Target, a bacterial octanoyltransferase: MKQAKYDSGNQGSSIRYCIQLPSIKYRTALELQHNLVDARTAHKMDANILLLLEHPRVFTLGRHGGRENLMVSEAFLKKSDISLIQVERGGDITYHGPGQLVGYPIIDLKTAGMDVHTYVSRLEDIMILTAMDCGVDAGRNSKNRGIWVGNDKMGSIGISIRHGITFHGFALNVNLSLEPFSWINPCGLADIGMTSIARETGHNISMDQVRQFIRRHMEDVFEIEIRDFEPETHGLDIVDRILKKFCPADSVGRKFYRTQPLNPEPVNHESTNRQSNP

Starting binder, a 70-residue minibinder: MTNEELFELAEELMGEEIDEILEEYKKTGDLREALKRFYELASKYKDYGFNDKESLRKVLIDFIMAFRRR

A model of the two together, with the target as the first chain:
Amino acid sequence: MKQAKYDSGNQGSSIRYCIQLPSIKYRTALELQHNLVDARTAHKMDANILLLLEHPRVFTLGRHGGRENLMVSEAFLKKSDISLIQVERGGDITYHGPGQLVGYPIIDLKTAGMDVHTYVSRLEDIMILTAMDCGVDAGRNSKNRGIWVGNDKMGSIGISIRHGITFHGFALNVNLSLEPFSWINPCGLADIGMTSIARETGHNISMDQVRQFIRRHMEDVFEIEIRDFEPETHGLDIVDRILKKFCPADSVGRKFYRTQPLNPEPVNHESTNRQSNP
Amino acid sequence: MTNEELFELAEELMGEEIDEILEEYKKTGDLREALKRFYELASKYKDYGFNDKESLRKVLIDFIMAFRRR
């Protein structure tokens, strides 16, 4: 009985909600993802969710990633108001900043019957189709996951899976400054460049348009119908509203939204990571 | 068989039918319908290696990209 009542997550591979977020600090978005994964794992909600957002400037180090691939000092980063955070996603060091569209699909792969390779391949297709809508012919490259224009990476994929539930996801370079990418050396990827839709086309593209392209292509590639989460225009409580809607019965002994980071230090977290496939 | 090999073989076997799918897609932007028609078309050629839906989706996206350049 209790299983049947709370296990309505039998949605298969469908994403039921797309949630459009403003620029959100990386740690806040990470805590949101962990709370959603925990709620999904505990069967307190049954929806697959796509978060779409941007971040203030931040470098992230993947599981077991080291600082040797950061070509500038941490003092320089602090002076430049750029964060450096150790996280549990797959891959090495990467960059997020304004003008990069970030997507975090929170999906139960087990109930979807979807393996990780299929999941990543679908994310690649979604970014390829989105780039095409913007006038850029991007594709796959055997050097690494993501989408590329020639030898220059335009879209990155780094995922983590906890109890069969995905988090982290993809980042598509739209309008952002590419200079911060020159301050890192991704492990094992010699002689590659970075590019963006704006660099390839010679002009900025509406981030709202790109968000809508991504949303539509998620529907088409995953063969689903997405409902929009009804956003309030009050920005300040959007994360609280998400937690309230999707994590309402989580209260026994746990805190949501206002929980501390998984690890007091921004680097080398003790969080339960699955070192996931790239 | 690689996606490049599938693309070339699909062009040889079903190129004209694929072009019809792509012309309609150009008018409508309806990827789901294009995929549906392509899966149905490809089902006639299972013995040639056209039996994996994920590979077929990648191949159709490549055809769409090439068609836009024309």

The site spans the target's helix from T118 to M132, the following loop through R140, and an acidic stretch around D220 and E223. The binder meets it with its third helix and with L31 and R32 of its second. Everything said here about structures and binding outcomes comes from computation, not measurement. Each variant is built on, and compared with, the best design so far, called the working design.

Is predicted binding preserved, improved or reduced following L31→I/R32→H/K58→R?

Result: Roughly preserved, though the variant has no reliable pose. In the starting binder, L31 rests against target L129 and D220, while R32 forms a salt bridge with D220 and hydrogen bonds to the backbone of E219 and I224. Binder K58, on the third helix, lies beside target R140, a like-charge pairing that arginine would retain. The tie says little about these side chains, and the starting design stays.

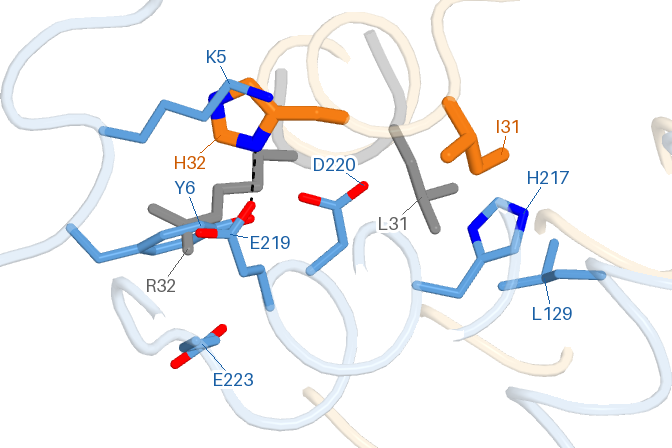
R32→H and L31→I near target L129, E219, D220 and E223, with old side chains gray, new ones orange and target residues blue. Only one of the repeated predictions is pictured each time, with dashes for its possible hydrogen bonds; the text follows the consensus of the predictions, so the two can differ.

Is the R69→F variant a poorer predicted binder than the working design?

Result: No, it is predicted to bind better. At the end of the binder's third helix, R69 forms a salt bridge with target D137. Phenylalanine gives that up and lies across target M132, G135, V136 and D137, suggesting that covering this partly nonpolar patch is worth more than the charge pair. Binder R57 also gains a hydrogen bond to target S121, and M65 reaches target I128. The edit is carried forward.

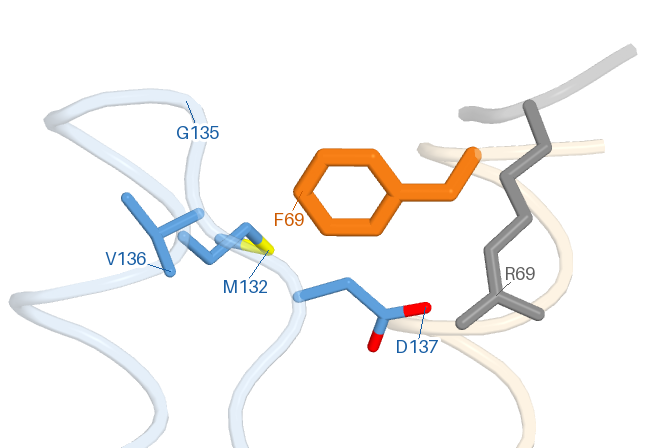
R69→F with target M132, G135, V136 and D137.

What happens to predicted affinity when G29→Y/R32→H is introduced?

Result: It falls sharply, and no dependable pose emerges. Binder G29 is a loop residue without steady target contact, while R32 hydrogen bonds to the backbone of target E219, E223 and I224. Histidine lacks arginine's reach, and tyrosine may strain a turn suited to glycine. Either could contribute, and both are dropped.

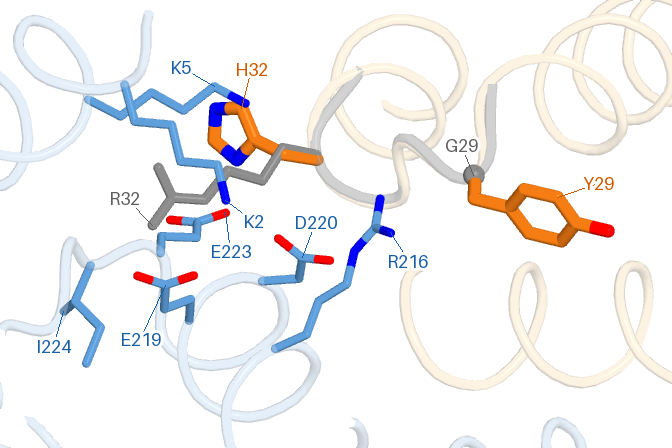
R32→H and G29→Y laid onto the earlier pose, near target E219, D220, E223 and I224.

Evaluate R32→D/E54→S/K58→Y: better predicted binder, worse, or equivalent?

Result: A far worse predicted binder, with no trustworthy pose. Aspartate at binder position 32 would face the acidic target residues that arginine complements. On the third helix, serine cannot keep E54's salt bridge to target R122, and tyrosine replaces the lysine lying against target R140. Repulsion is a plausible cause, but no edit is isolated and none is kept.

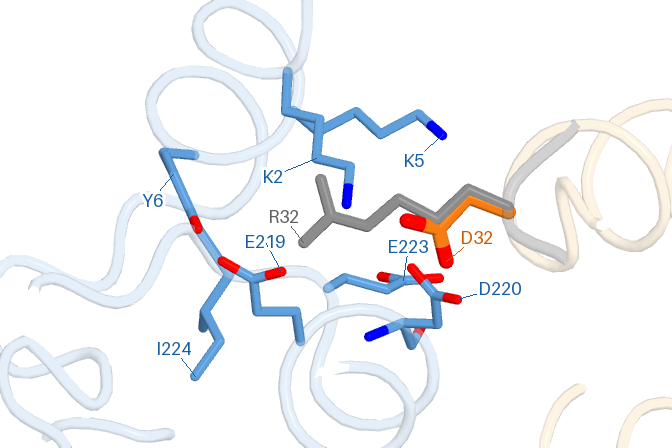
R32→D laid onto the earlier pose, near target E219, D220, E223 and I224.

Should I prioritize L31→V/R32→K/E33→T when choosing which binders to make?

Result: No, predicted binding drops steeply and the pose is uncertain. All three edits lie in the binder's second helix, where L31 touches target D220 and E33 has no steady partner. Lysine keeps R32's charge but lacks its branched hydrogen-bonding head, while valine and threonine tend to weaken helices. The working design is unchanged.

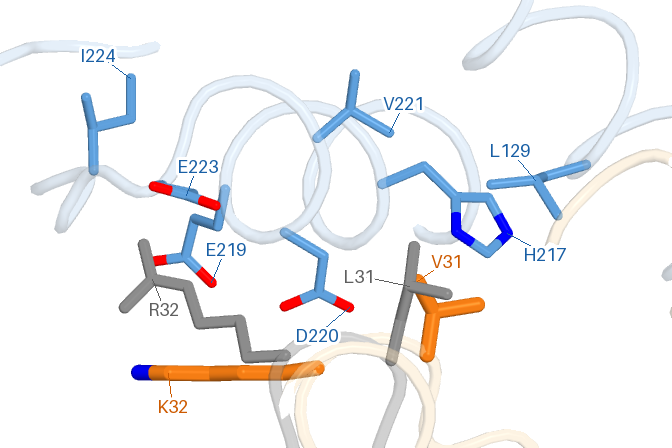
R32→K and L31→V with target L129, E219, D220 and E223.

Is predicted binding preserved, improved or reduced following K58→E/I64→L/M65→R?

Result: Improved, in the prediction. On the binder's third helix, K58 merely rests against target R140, whereas E58 forms a salt bridge with it and a hydrogen bond to S121. L64 touches target M132 as isoleucine did. M65 lies against target I128, M132 and D137; R65 keeps the I128 contact, pairs with D137 and hydrogen bonds to the A138 backbone. Better charge matching probably helps, though the credit cannot be divided. All three are carried forward.

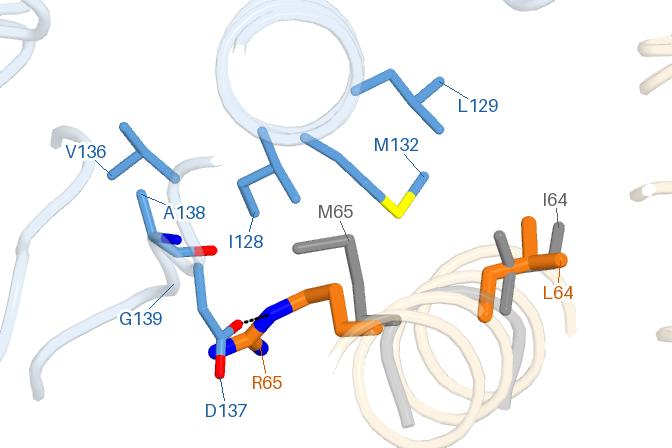
M65→R and I64→L with target I128, M132, D137 and A138.

Is the E11→K/Y39→F variant a poorer predicted binder than the working design?

Result: Yes, it is predicted to be much poorer, and its placement is unreliable. Neither E11, on the binder's first helix, nor Y39, on its second, steadily touches the target in the working design. The contacts do not explain the loss, and the variant is set aside.

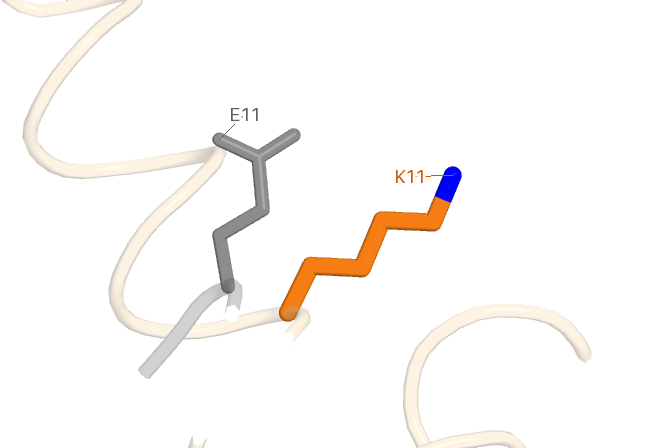
E11→K laid onto the earlier pose, with no target residue close enough to draw.

What happens to predicted affinity when E54→S/R65→D/F69→Y is introduced?

Result: It falls a long way, leaving no credible pose. Binder E54 pairs with target R122 and R65 with target D137; serine cannot make the first salt bridge, and aspartate would turn the second into a repulsion. Tyrosine adds a hydroxyl to the ring covering target M132 through D137. The charge reversal is a reasonable suspect, but unproven. None is kept.

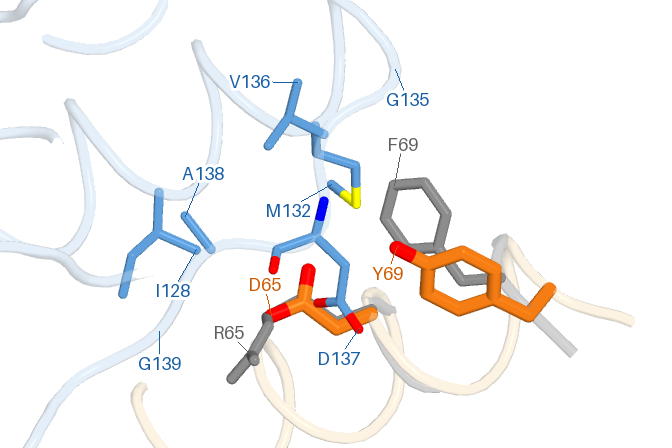
F69→Y and R65→D laid onto the earlier pose, near target I128, M132, D137 and A138.

Evaluate E11→K/K36→N/E54→N: better predicted binder, worse, or equivalent?

Result: A far better predicted binder. Binder positions 11 and 36, on the first and second helices, have no steady target contact before or after. N54 still touches target T118 but trades the R122 salt bridge for a hydrogen bond to S121, and binder R65 now reaches target M132. A short, neutral amide may suit this spot, although the distant edits could matter too. All three are carried forward, so E11→K is tolerated in this combination despite the earlier loss alongside Y39→F.

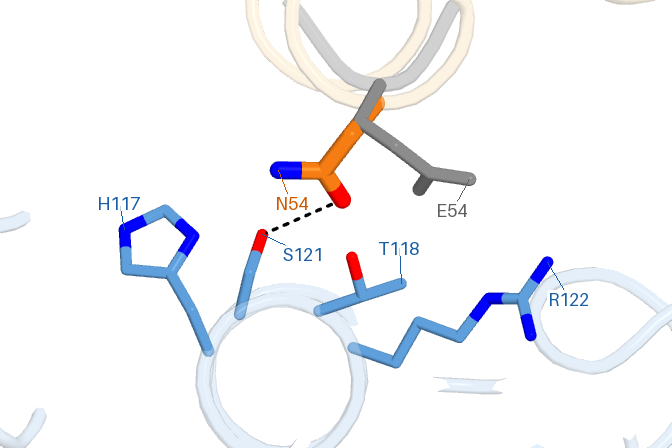
E54→N with target H117, T118, S121 and R122.

Should I prioritize N54→D/R57→Q/L64→F when choosing which binders to make?

Result: No, predicted binding is much weaker, with no settled pose. Binder N54 and R57 both hydrogen bond to target S121, and R57 forms a salt bridge with target D125. Aspartate has no amide to donate a hydrogen bond, glutamine has no charge, and phenylalanine may crowd target M132 where L64 fits. Any of these could matter, and all are discarded.

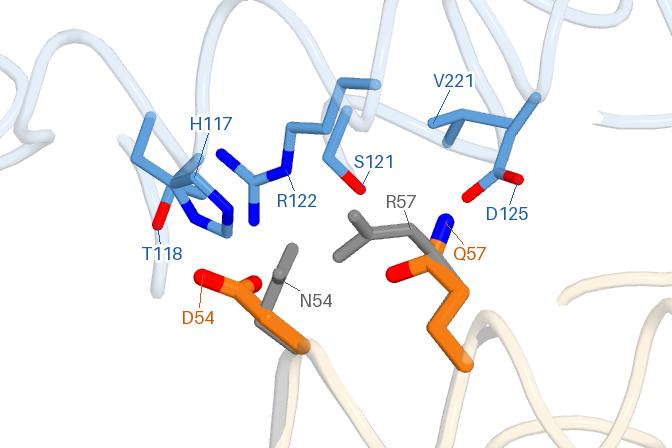
R57→Q and N54→D laid onto the earlier pose, near target T118, S121, R122 and D125.

Is predicted binding preserved, improved or reduced following D19→Q/Y48→K?

Result: The prediction improves. Neither binder position, 19 in the first helix or 48 in a loop, makes steady target contact in either form. Elsewhere, binder R68 gains a hydrogen bond to the backbone of target M132, and R57 stops resting on target R122. Any benefit is presumably indirect, perhaps through the binder's fold or overall charge. Both edits are carried forward.

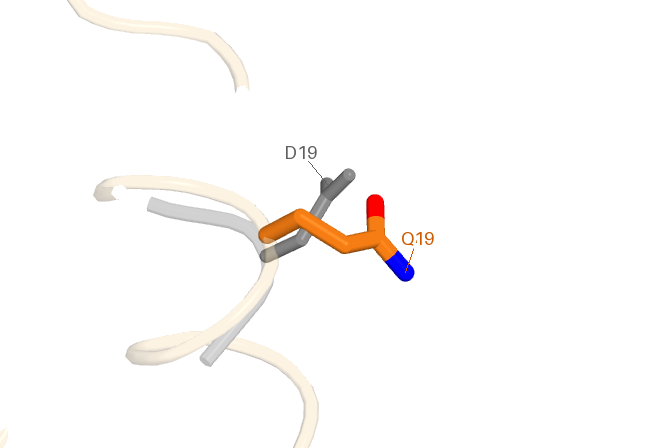
D19→Q, with no target residue close enough to draw.

Is the I61→V variant a poorer predicted binder than the working design?

Result: No, it is predicted to be about equivalent. Midway along the binder's third helix, I61 sits against target D125 and L129. Valine keeps those contacts and touches I128, while binder R57 comes near the like charges of target R122 and R140. Either branched nonpolar side chain seems to serve, and I61 stays.

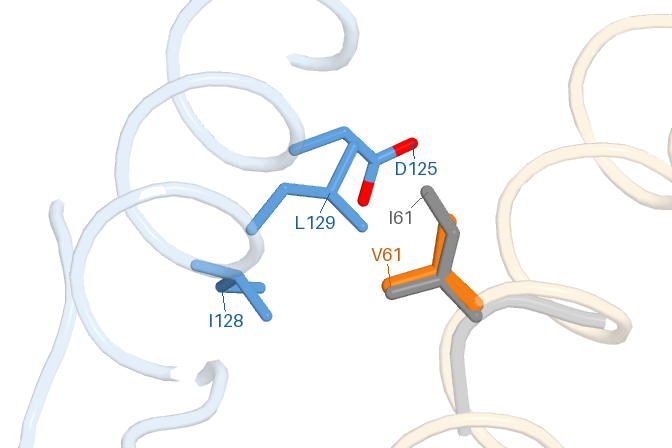
I61→V with target D125, I128 and L129.

What happens to predicted affinity when N54→D/E58→M is introduced?

Result: It drops heavily, and the pose cannot be trusted. Binder N54 and E58 both hydrogen bond to target S121, and E58 pairs with target R140, which methionine cannot do. Both variants containing N54→D fare badly, but each also removes a salt bridge, so aspartate alone cannot be blamed. Neither edit is kept.

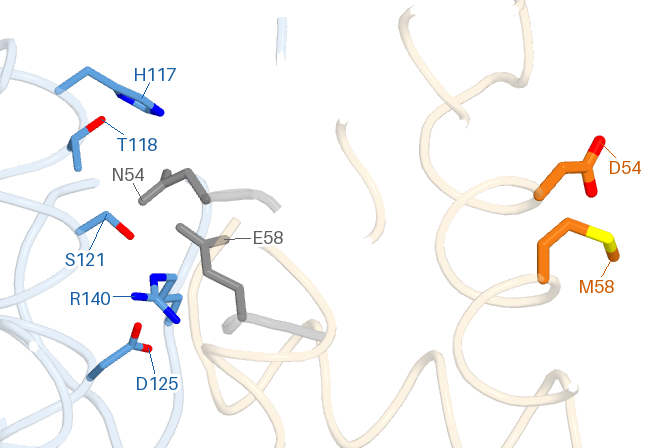
E58→M and N54→D laid onto the earlier pose, near target T118, S121 and R140.

Evaluate S43→I: better predicted binder, worse, or equivalent?

Result: A much worse predicted binder. Position 43, in the binder's second helix, has no steady target contact as serine or isoleucine. Yet binder R32 loses its packing against target I224, and R57 its hydrogen bond to target S121. The bulkier side chain may disturb how the helices sit, though the contacts give no direct cause. S43 stays.

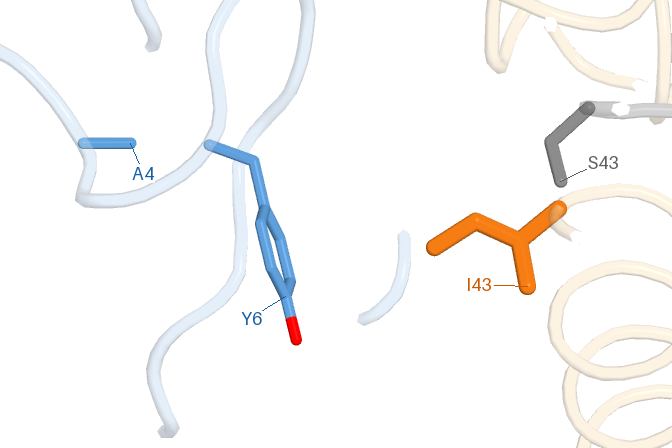
S43→I with target A4 and Y6.

Should I prioritize K53→R/R65→H when choosing which binders to make?

Result: No, predicted binding falls substantially. On the binder's third helix, R53 keeps lysine's salt bridge to target E223. H65 touches target M132 and hydrogen bonds to D137, but lacks arginine's salt bridge, I128 contact and bond to the A138 backbone. That makes position 65 the likelier cause, though it is not tested alone. Both edits are dropped.

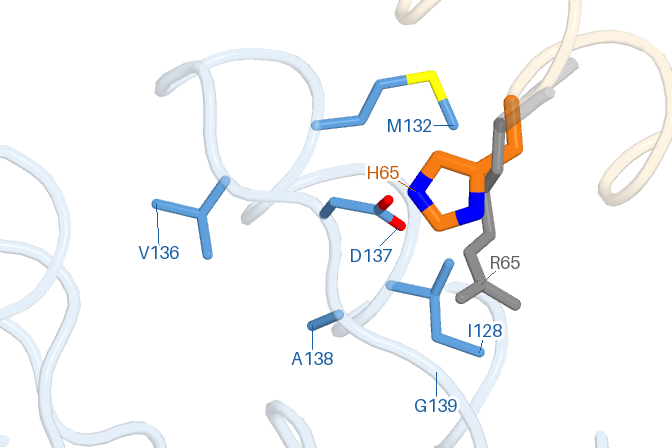
R65→H with target I128, M132, D137 and A138.

Is predicted binding preserved, improved or reduced following L31→S/D52→L/R68→K?

Result: Greatly reduced in the model, and the binder shifts. Where binder L31 nestles against target L129 and D220, serine only grazes L129, D133 and H217. K68 touches target M132 without arginine's backbone hydrogen bond, and loop position 52 makes no steady contact either way. Binder R32 also loses its bonds to the backbone of target E219 and I224, suggesting that leucine may help seat its neighbor. The variant is not kept.

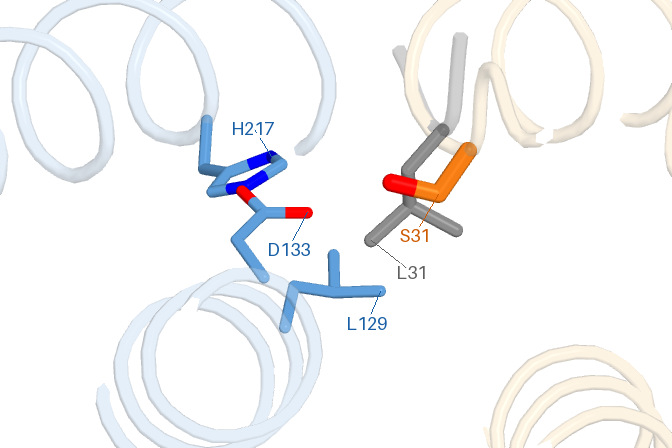
L31→S with target L129, D133 and H217, the old binder laid onto the new pose.

Is the N54→E/L60→F/F69→Q variant a poorer predicted binder than the working design?

Result: Yes, it is predicted to be far poorer, with a displaced pose. Binder E54 regains the salt bridge to target R122 but loses the hydrogen bond to S121. Q69 hydrogen bonds to target D137 in place of the ring's broad contact, while third-helix position 60 has no steady target contact as either residue. The loss fits the earlier gains with N54 and F69 without separating the causes. None is kept.

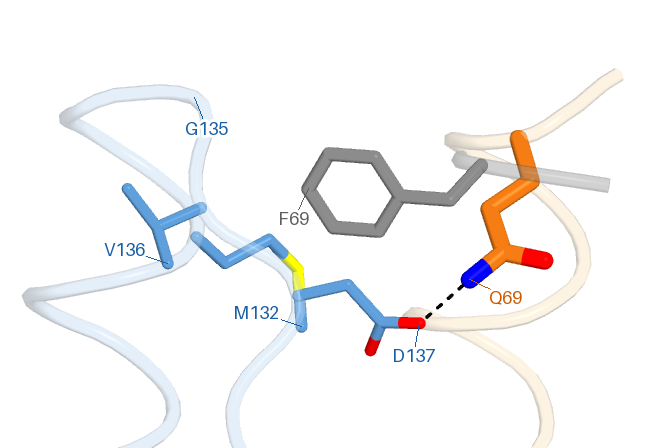
F69→Q with target M132, G135, V136 and D137.

The best design overall carries E11→K/D19→Q/K36→N/Y48→K/E54→N/K58→E/I64→L/M65→R/R69→F. It is predicted to bind far better than the start, and its interface is modelled with confidence.

Final binder: MTNEELFELAKELMGEEIQEILEEYKKTGDLREALNRFYELASKYKDKGFNDKNSLREVLIDFLRAFRFR

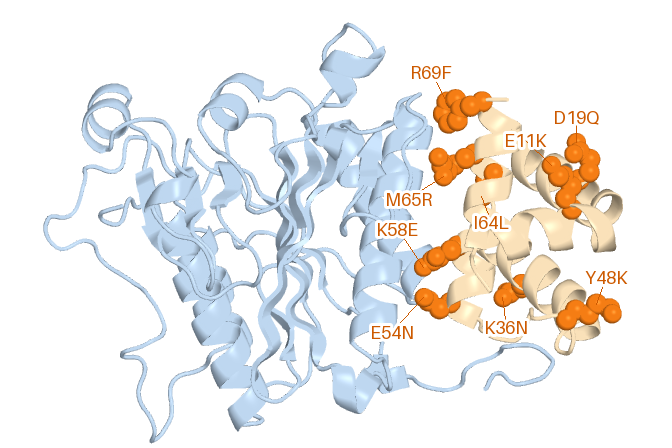
The final complex, with the target pale blue, the binder pale orange and side chains that differ from the start as orange spheres.

For this target, the predictions favor nonpolar contact around L129 and M132, bordered by matched charges. On the binder, that means leucine at 31, isoleucine or valine at 61, leucine at 64, and phenylalanine at 69, the only gain traced to a single edit. The favored design presents R32 to target D220 and the nearby backbone, K53 to E223, R57 to D125, R65 to D137 and the A138 backbone, and R68 to the M132 backbone. An acid at binder position 58 complements target R140, and a neutral asparagine at 54 reaches target S121.

The predictions disfavor isoleucine at binder position 43, despite its lack of steady target contact. With less certainty, because these edits come in groups, they argue against shrinking L31, replacing the interface arginines, placing acids at 32, 54 or 65, removing the acid at 58, or making 69 polar.